# Antibody substitutions against a Bacillales N-acetyltransferase

The target is an N-acetyltransferase from Bacillales, possibly a single domain of it.

Target sequence: MEIKQTVNKFYVGEESQPSAEITFVPAGDQRFIIDHTFVSDDLRGQGMGLQLVERVVQHAREQGKMIVPLCPFAKKTIDQHQHLQDVLVK

Starting antibody Fv, numbered sequentially along each chain: VH: QVQLQQPGAELVKPGASVKLSCKASGYTSTNAVMHWVKQRPGRGLEWIGRIYDPGVYTKYNEKFKSKATLTVDKPSSTAYMQLSSLTSEDSAVYYCAREELSIKDDLEYWGQGTTLTVSS VL: QAVVTQESALTTSPGETVTLTCRSSTGAIADGDDTNWVQEKPDHLFTGLIGGTTNRVPGVPARFSGSLIGDKAALTITGAQTEDEAIYFCALGIYELLVFGGGTKLTVL

A model of the two together, with the target as the first chain:
Amino acid sequence: MEIKQTVNKFYVGEESQPSAEITFVPAGDQRFIIDHTFVSDDLRGQGMGLQLVERVVQHAREQGKMIVPLCPFAKKTIDQHQHLQDVLVK
Amino acid sequence: QVQLQQPGAELVKPGASVKLSCKASGYTSTNAVMHWVKQRPGRGLEWIGRIYDPGVYTKYNEKFKSKATLTVDKPSSTAYMQLSSLTSEDSAVYYCAREELSIKDDLEYWGQGTTLTVSS
Amino acid sequence: QAVVTQESALTTSPGETVTLTCRSSTGAIADGDDTNWVQEKPDHLFTGLIGGTTNRVPGVPARFSGSLIGDKAALTITGAQTEDEAIYFCALGIYELLVFGGGTKLTVL
């Protein structure tokens, strides 16, 4: 399934009713906060949530920013995947 | 170790506002979230919201969005929750709880709570 | 609004294994969800036990473990002790929100 992007969101499906989405917001000039992650039940267990987190991490790397994962899913996902941790705020 | 200091009690009149404090000490990381929680007898715990300090980013339980305002004072390491338009329904024990984002824990450290009494 | 449900009370004996559960009204608790367990002892003494569903807070005794069992999150106390008599809350991260269960009163006789 194709991951699409708006200004502060990556999502799957329709923008108004996404099947999966992740949102992030600027926090100062050096950080993104991941504040919301949603994966519909029929997409759970298929790695969609991880793919969304990976896309935000790649976006942060491209922008030279660090990530604060306030969303519990994003926090746990990054914690479980060491290759995503280079952008974590310490 | 991490300690969260809260005043033991506050007594206020209906219609007033109050600002509850939570002073943190003993932590090794400034990358943390302060949560606020309401407890009434027999009603369990209600999450009010959280505040992330360097960016002053807040998230509220919708039930409390017009009641509570969360702030931090970084120089004093003190988080605050202001409760407005107080009624008897706001009488409760209010806790702060600290989540340190640099470790794999969540709600590890709790204050001992402030007992708020709203008395006509 | 999501509702998080726990057993209201459980009784165990010293040395026994007891499991407390935590269920969400929004569906099965999955591996990617963030479940927390918190202990309340008398005089409003709260202590975090488990975060991230399985991660024991440093200093918490090894007899406490967190897991998923079927659709539910679980806190297991292996070899319960009399000092474990307390109220145990789960808190579930649901999207960007945190929702507490009603708490389980554990009696150790």

All structures and binding effects described here are predicted by computation, not measured.

## VH Y57F and VL G52K

Combining VH Y57F with VL G52K leaves predicted affinity about the same. In CDR-H2, Phe57 keeps the tyrosine's packing against target Val25, Ile33, Asp35 and Leu70, but lacks the hydroxyl to hydrogen-bond with Asp35. In CDR-L2, position 52 trades a backbone hydrogen bond to target Lys76 for a salt bridge with target Asp79, while VL Asp33 pairs with Lys76. Gains and losses may cancel, and the starting design remains the incumbent, the best so far.

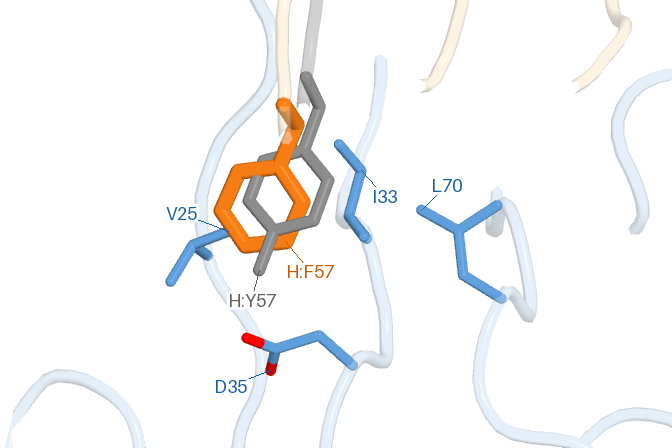
VH Y57F beside target Val25, Ile33, Asp35 and Leu70, with the old side chain gray, the new one orange and target residues blue. The close-ups each come from a single predicted structure, whose polar contacts are dashed; the text follows the consensus of the predictions, so the two can differ.

## VH L101A

With VH L101A, the modelled interaction is essentially unchanged. Leu101 in CDR-H3 rests against target Leu70 and Lys75, whereas alanine only grazes them and nearby Val68 and Pro69. The leucine's bulk apparently contributes little, but removing it offers no advantage, so it stays.

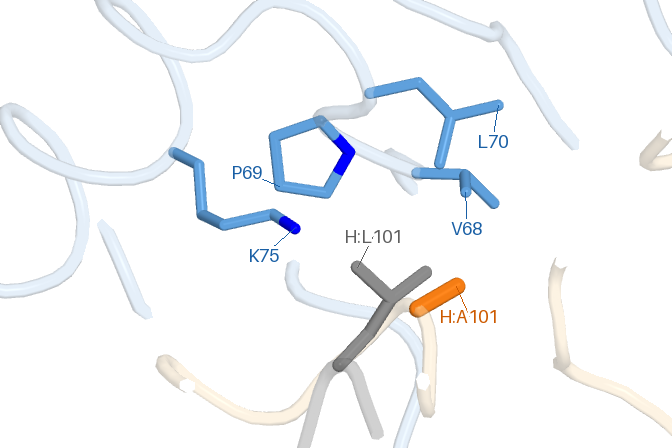
VH L101A with target Val68, Pro69, Leu70 and Lys75.

## VH V33I and D106T

Predicted affinity falls sharply when VH V33I accompanies VH D106T. Val33 in CDR-H1 only brushes target Leu70, and Asp106 in CDR-H3 has no persistent target contact. The mutant cannot be placed reliably on the target, so contacts cannot explain the loss or assign it to either substitution. Both are discarded.

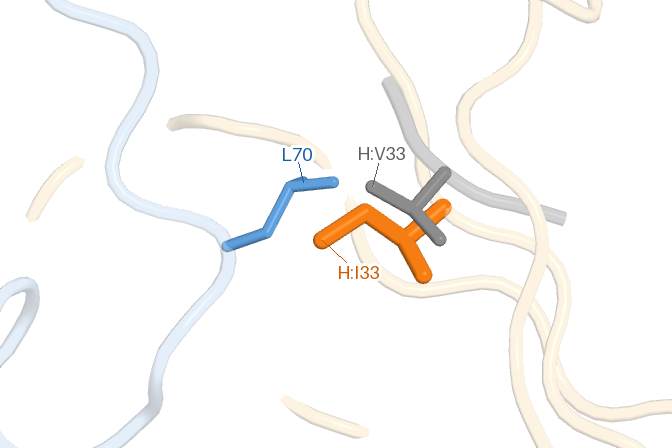
VH V33I near target Leu70.

## VH N31F

The VH N31F mutant is predicted to bind worse. Asn31 in CDR-H1 hydrogen-bonds to the backbone of target Val89 and lies against Val89 and Lys90. Phenylalanine is larger and cannot make that bond, which may matter, although the mutant's binding position is too uncertain to tell. Asparagine stays.

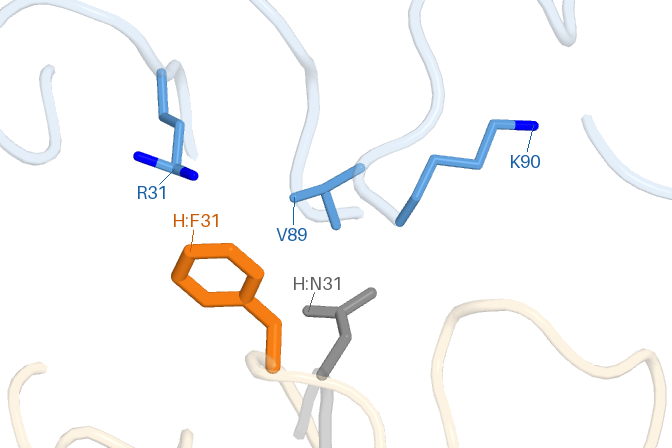
VH N31F with target Arg31, Val89 and Lys90.

## VH N31G and Y52M

Together, VH N31G and Y52M make the modelled interaction much weaker. Glycine removes the side chain that meets target Val89. Methionine replaces a CDR-H2 tyrosine that hydrogen-bonds to target Arg31 and covers the hydrophobic Ile33, Val68 and Leu70. Either loss could be costly, but no dependable complex emerges to distinguish them, and the incumbent stands.

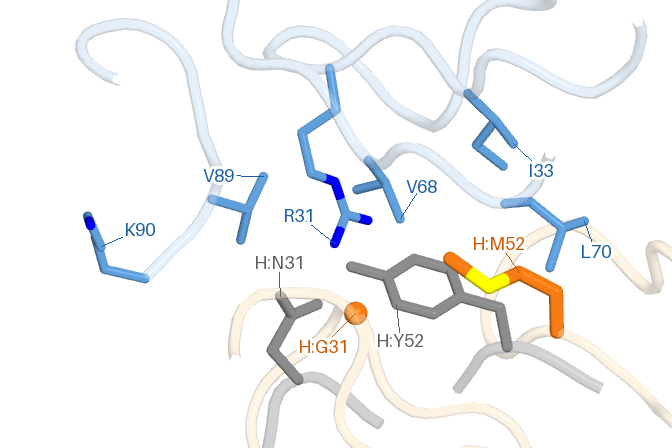
VH N31G and Y52M with target Arg31, Ile33, Val68, Leu70, Val89 and Lys90.

## VH L101I

VH L101I has no appreciable effect on predicted affinity. The side chain's packing moves from target Leu70 and Lys75 to Val68 and Val89, and VH Asn31 switches its hydrogen bond from the Val89 backbone to target Arg31. These look like equivalent exchanges, and leucine is retained.

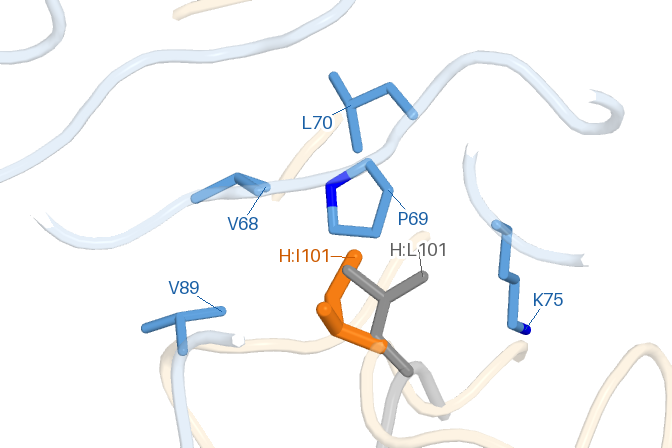
VH L101I among target Val68, Pro69, Leu70, Lys75 and Val89.

## VL G32A

The VL G32A mutant is predicted to bind about as well as the incumbent. Gly32 in CDR-L1 skims target Phe73 and Lys76, and alanine makes firmer contact with Phe73. A methyl group fits here but perhaps buries too little surface to matter. It is not adopted.

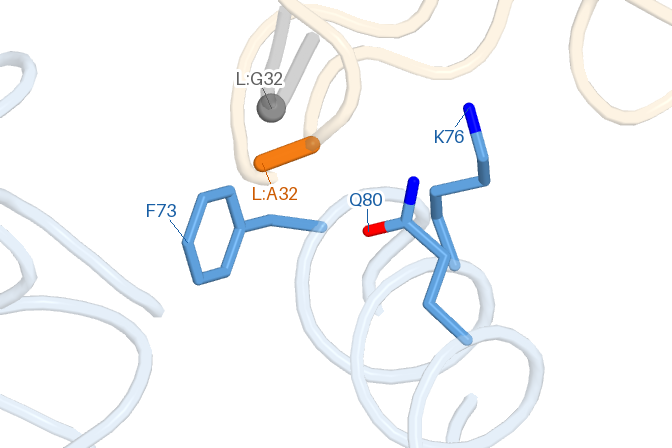
VL G32A with target Phe73, Lys76 and Gln80.

## VH I103M

Predicted affinity holds steady with VH I103M. Both isoleucine and methionine make only glancing contact with target Lys75, so this CDR-H3 position probably lies too far out for the exchange to register. The starting design is still the incumbent.

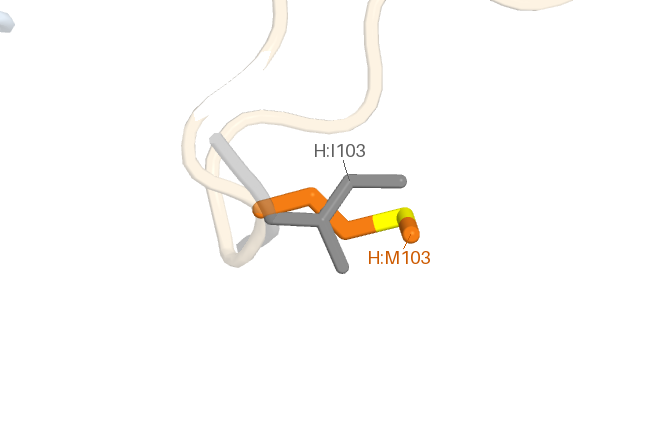
VH I103M, with no target residue close enough to be drawn.

## VL D33E and Y95D

Predicted affinity increases with VL D33E and Y95D. In CDR-L1, Asp33 forms a salt bridge with target Arg44, whereas the longer glutamate merely brushes Pro72. In CDR-L3, Tyr95 lies against target Phe38, while its replacement, Asp95, contacts and hydrogen-bonds to His36.

There are apparent costs elsewhere. VL Glu96 moves against the like-charged target Asp35, VL Gly52 loses its bond to target Lys76, and VH Tyr52 and Tyr57 give up some packing. A carboxylate suits a histidine partner and may outweigh these losses, but neither substitution is tested alone. The double mutant becomes the incumbent.

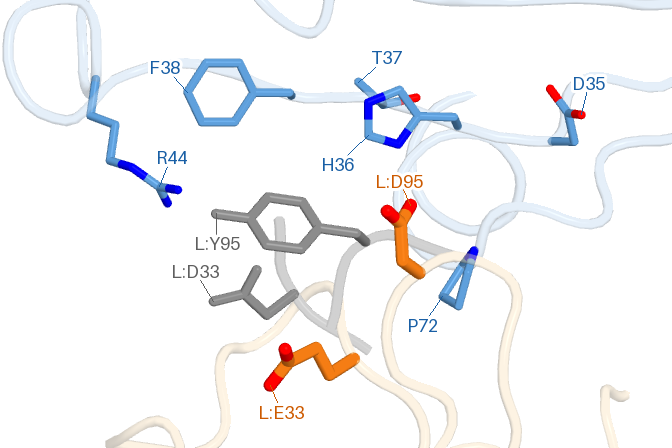
VL Y95D and D33E with target Asp35, His36, Thr37, Phe38, Arg44 and Pro72.

## VL G32F

On this background, VL G32F makes the modelled interaction stronger. Gly32 has a backbone-to-backbone hydrogen bond with target Phe73; phenylalanine instead sets its ring against Phe73 and Lys76. The close approach of like charges between VL Glu96 and target Asp35 also disappears. A large ring plausibly buries surface that alanine could not, although alanine was tried on the starting design. Phe32 is carried forward.

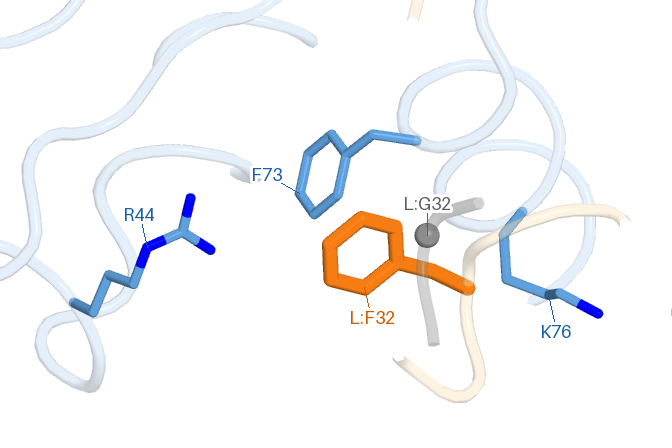
VL G32F with target Arg44, Phe73 and Lys76.

## VH S102P

Introducing VH S102P causes predicted affinity to fall. Ser102 in CDR-H3 has no lasting contact, while proline reaches target Leu88 and Val89, and VH Val56 meets target Ala27. However, VH Asn31 loses its bond to the Val89 backbone, VH Arg50 leaves target Leu70, and VH Tyr57 leaves target Val25. Proline's rigid backbone may displace its neighbors at a net cost. Serine stays.

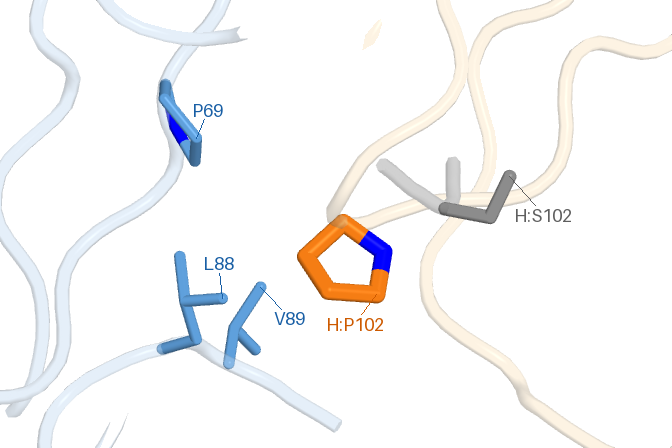
VH S102P near target Pro69, Leu88 and Val89.

## VH E99D and VL E96N

A mutant carrying VH E99D and VL E96N is predicted to bind worse. The shorter Asp99 preserves the CDR-H3 salt bridge to target Lys75, and VH Asp106 joins it. VL Asn96 replaces glutamate's packing against target Asp35 with a hydrogen bond to that residue's backbone and contact with His36.

Meanwhile, VL Asp95 loses its hydrogen bond to His36, and VH Arg50 and Asp105 lose contact with target Leu70 and Lys75, respectively. These losses may outweigh the gains, though their source is unresolved. Neither substitution is kept.

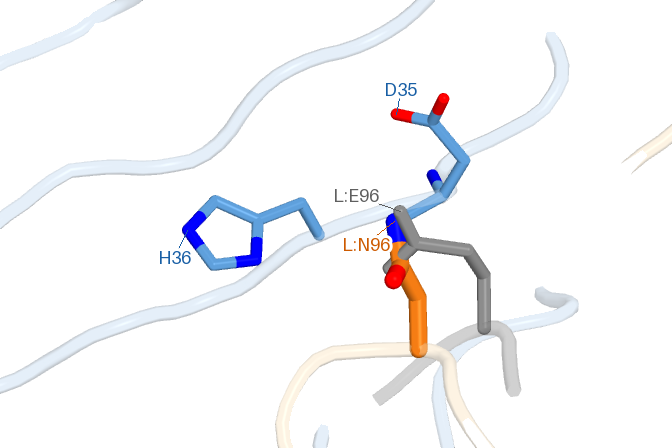
VL E96N with target Asp35 and His36.

## VL V57I and E96S

The modelled interaction gets stronger with VL V57I and E96S. Position 57 in CDR-L2 makes no stable target contact as either residue. Ser96 forms a backbone-to-backbone hydrogen bond with target Asp35, where glutamate had only rested against it. VL Asp31 gains contact with target Phe73, VL Phe32 reaches target Thr37, and target Lys75 exchanges contact with VH Asp105 for a salt bridge to VH Asp106.

A small neutral residue may let CDR-L3 settle beside the acidic Asp35, but its effect is not separated from that of V57I. Both enter the incumbent.

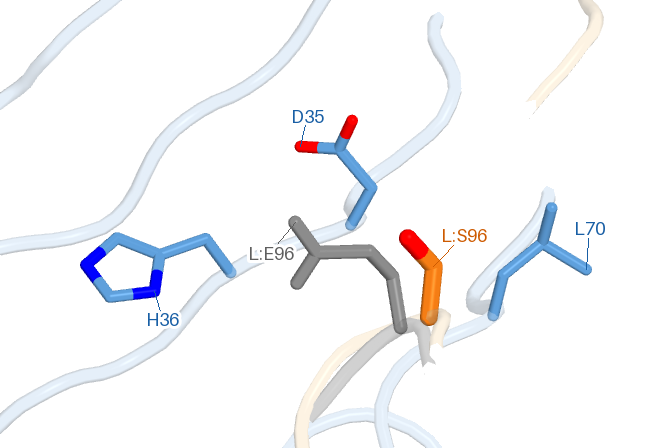
VL E96S with target Asp35, His36 and Leu70.

## VL D34L

Predicted affinity decreases steeply with VL D34L. Leucine keeps the aspartate's contact with target Pro72 and adds Lys76, and VL Ser96 gains a hydrogen bond to the target Asp35 backbone. Yet VL Asp31 leaves target Phe73, and the VL Glu33 backbone no longer bonds to Lys76. Aspartate may help position CDR-L1 and complement the nearby target lysines, so the extra hydrophobic contact seems a poor trade. Asp34 remains.

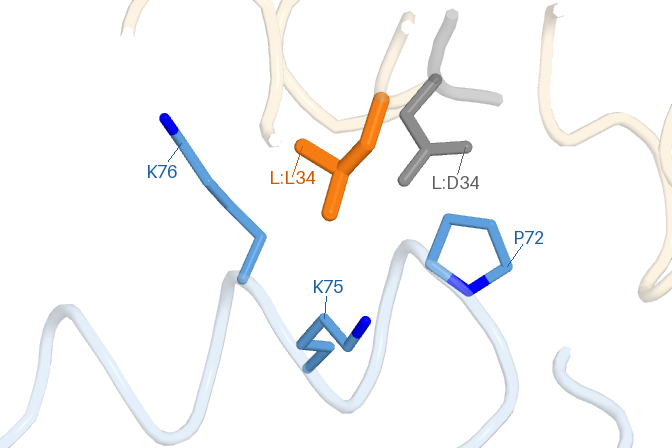
VL D34L with target Pro72, Lys75 and Lys76.

## VL D95K

The VL D95K mutant is predicted to bind far worse. Asp95 hydrogen-bonds to target His36 and the Thr37 backbone; lysine still touches His36 but makes neither bond. In CDR-L1, Asp31, Phe32 and Glu33 also lose contacts with target Phe73, Thr37 and Lys76, respectively. This single substitution suggests that the site prefers a short hydrogen-bond acceptor to a long, positive side chain. Aspartate is retained.

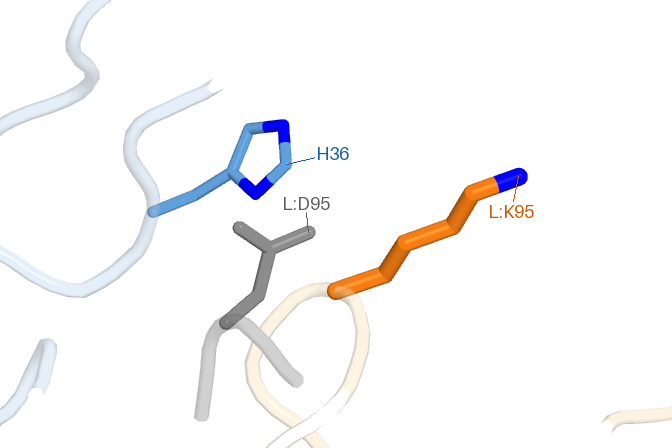
VL D95K beside target His36, with the old binder laid onto the new pose.

## VH K104G and D105T

Pairing VH K104G with D105T makes the modelled interaction weaker. Neither original CDR-H3 residue contacts the target consistently, and of the replacements only Thr105 grazes Lys75. VL Ser96 gains a bond to the target Asp35 backbone, but VL Asp31 leaves target Phe73 and VL Phe32 leaves target Thr37 and Val39. The effect appears indirect, perhaps through altered loop shape or flexibility. The incumbent is unchanged.

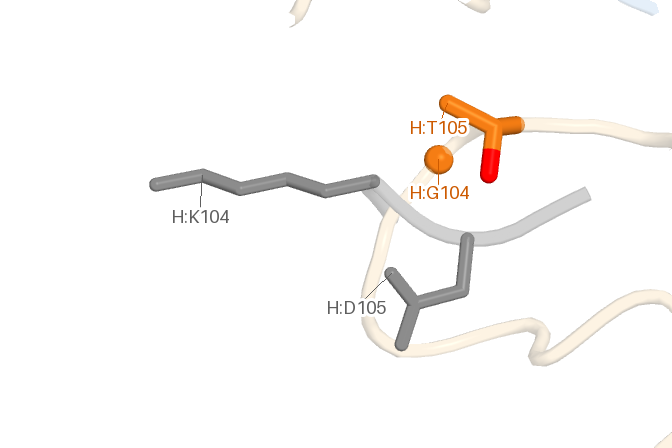
VH K104G and D105T, with no target residue near enough to be drawn.

## VH D53A and L101F

With VH D53A and L101F, predicted affinity falls a long way. Position 53 in CDR-H2 has no steady contact before or after. Phe101 abandons target Leu70 for Val68, Pro69 and Val89. VH Asn31 shifts its hydrogen bond from the backbone of target Val89 to that of Lys90, and VL Glu33 loses its backbone bond to target Lys76. The ring may be too bulky, or Asp53 may support its own loop. Both substitutions are dropped.

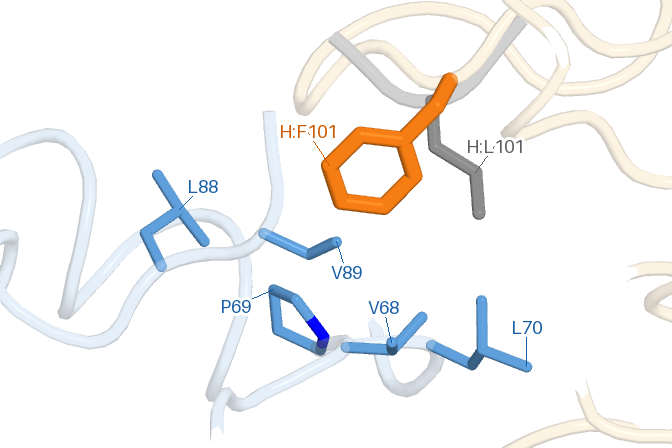
VH L101F with target Val68, Pro69, Leu70, Leu88 and Val89.

## VH Y52I and L101P

VH Y52I and L101P together bring a large decrease in predicted affinity. Ile52 touches target Leu70 but gives up the tyrosine's hydrogen bond to Arg31 and its packing against Ile33 and Val68. Pro101 contacts target Val89 instead of Leu70, and VH Asn31 swaps its bond to the Val89 backbone for one to target Arg31. That swap also occurs without penalty in L101I, so the missing tyrosine or proline's rigidity is a likelier cause. Neither substitution is adopted.

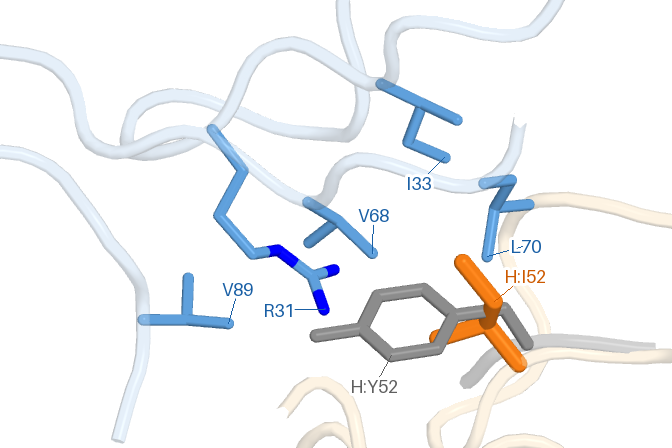
VH Y52I with target Arg31, Ile33, Val68, Leu70 and Val89.

## The resulting design

The best design overall carries VL G32F, D33E, V57I, Y95D and E96S, with VH unchanged. It is predicted to bind far better than the starting design, and its interface is modelled with confidence.

Final sequences: VH: QVQLQQPGAELVKPGASVKLSCKASGYTSTNAVMHWVKQRPGRGLEWIGRIYDPGVYTKYNEKFKSKATLTVDKPSSTAYMQLSSLTSEDSAVYYCAREELSIKDDLEYWGQGTTLTVSS VL: QAVVTQESALTTSPGETVTLTCRSSTGAIADFEDTNWVQEKPDHLFTGLIGGTTNRIPGVPARFSGSLIGDKAALTITGAQTEDEAIYFCALGIDSLLVFGGGTKLTVL

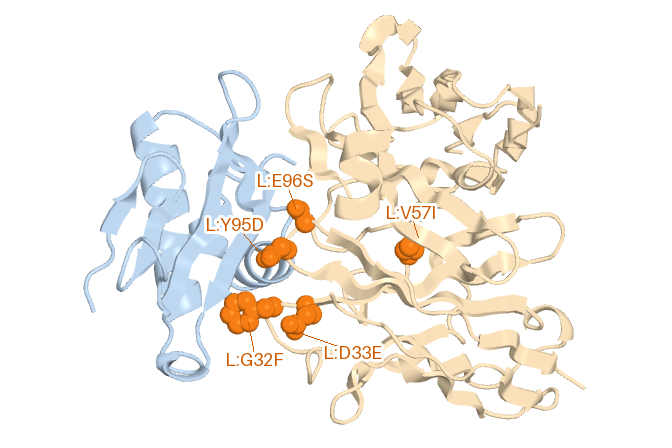
The whole final complex, with the target pale blue, the binder pale orange and side chains that differ from the start shown as orange spheres.

## What the target wants from a binder

In VL, the predictions favor a large aromatic residue at position 32, where phenylalanine ends up against target Thr37, Val39, Arg44 and Phe73. The surrounding CDR-L1 backbone hydrogen-bonds to target Lys76, and aspartate is preferred to leucine at position 34, beside target Pro72. Position 95 favors a short acidic side chain that bonds to target His36 and Thr37. A small neutral serine at 96 appears to suit the backbone pairing with target Asp35, though it is only tested with V57I.

In VH, the predictions favor keeping Asn31 at the target Val89 backbone and aromatic residues over the target's hydrophobic strand surface: Tyr52 at Ile33 and Val68, with a hydrogen bond to Arg31, and Tyr57 at Val25, Ile33 and Leu70. The acidic Glu99 and Asp106 complement target Lys75. Position 101 accepts alanine, leucine or isoleucine.

The modelled outcomes argue against phenylalanine at VH 31, proline at VH 102, leucine at VL 34 and lysine at VL 95. Replacing VH Tyr52 or putting phenylalanine or proline at VH 101 also looks risky, although that evidence comes from paired substitutions. Overall, the predictions favor new contacts that leave the neighboring loops well seated on the target.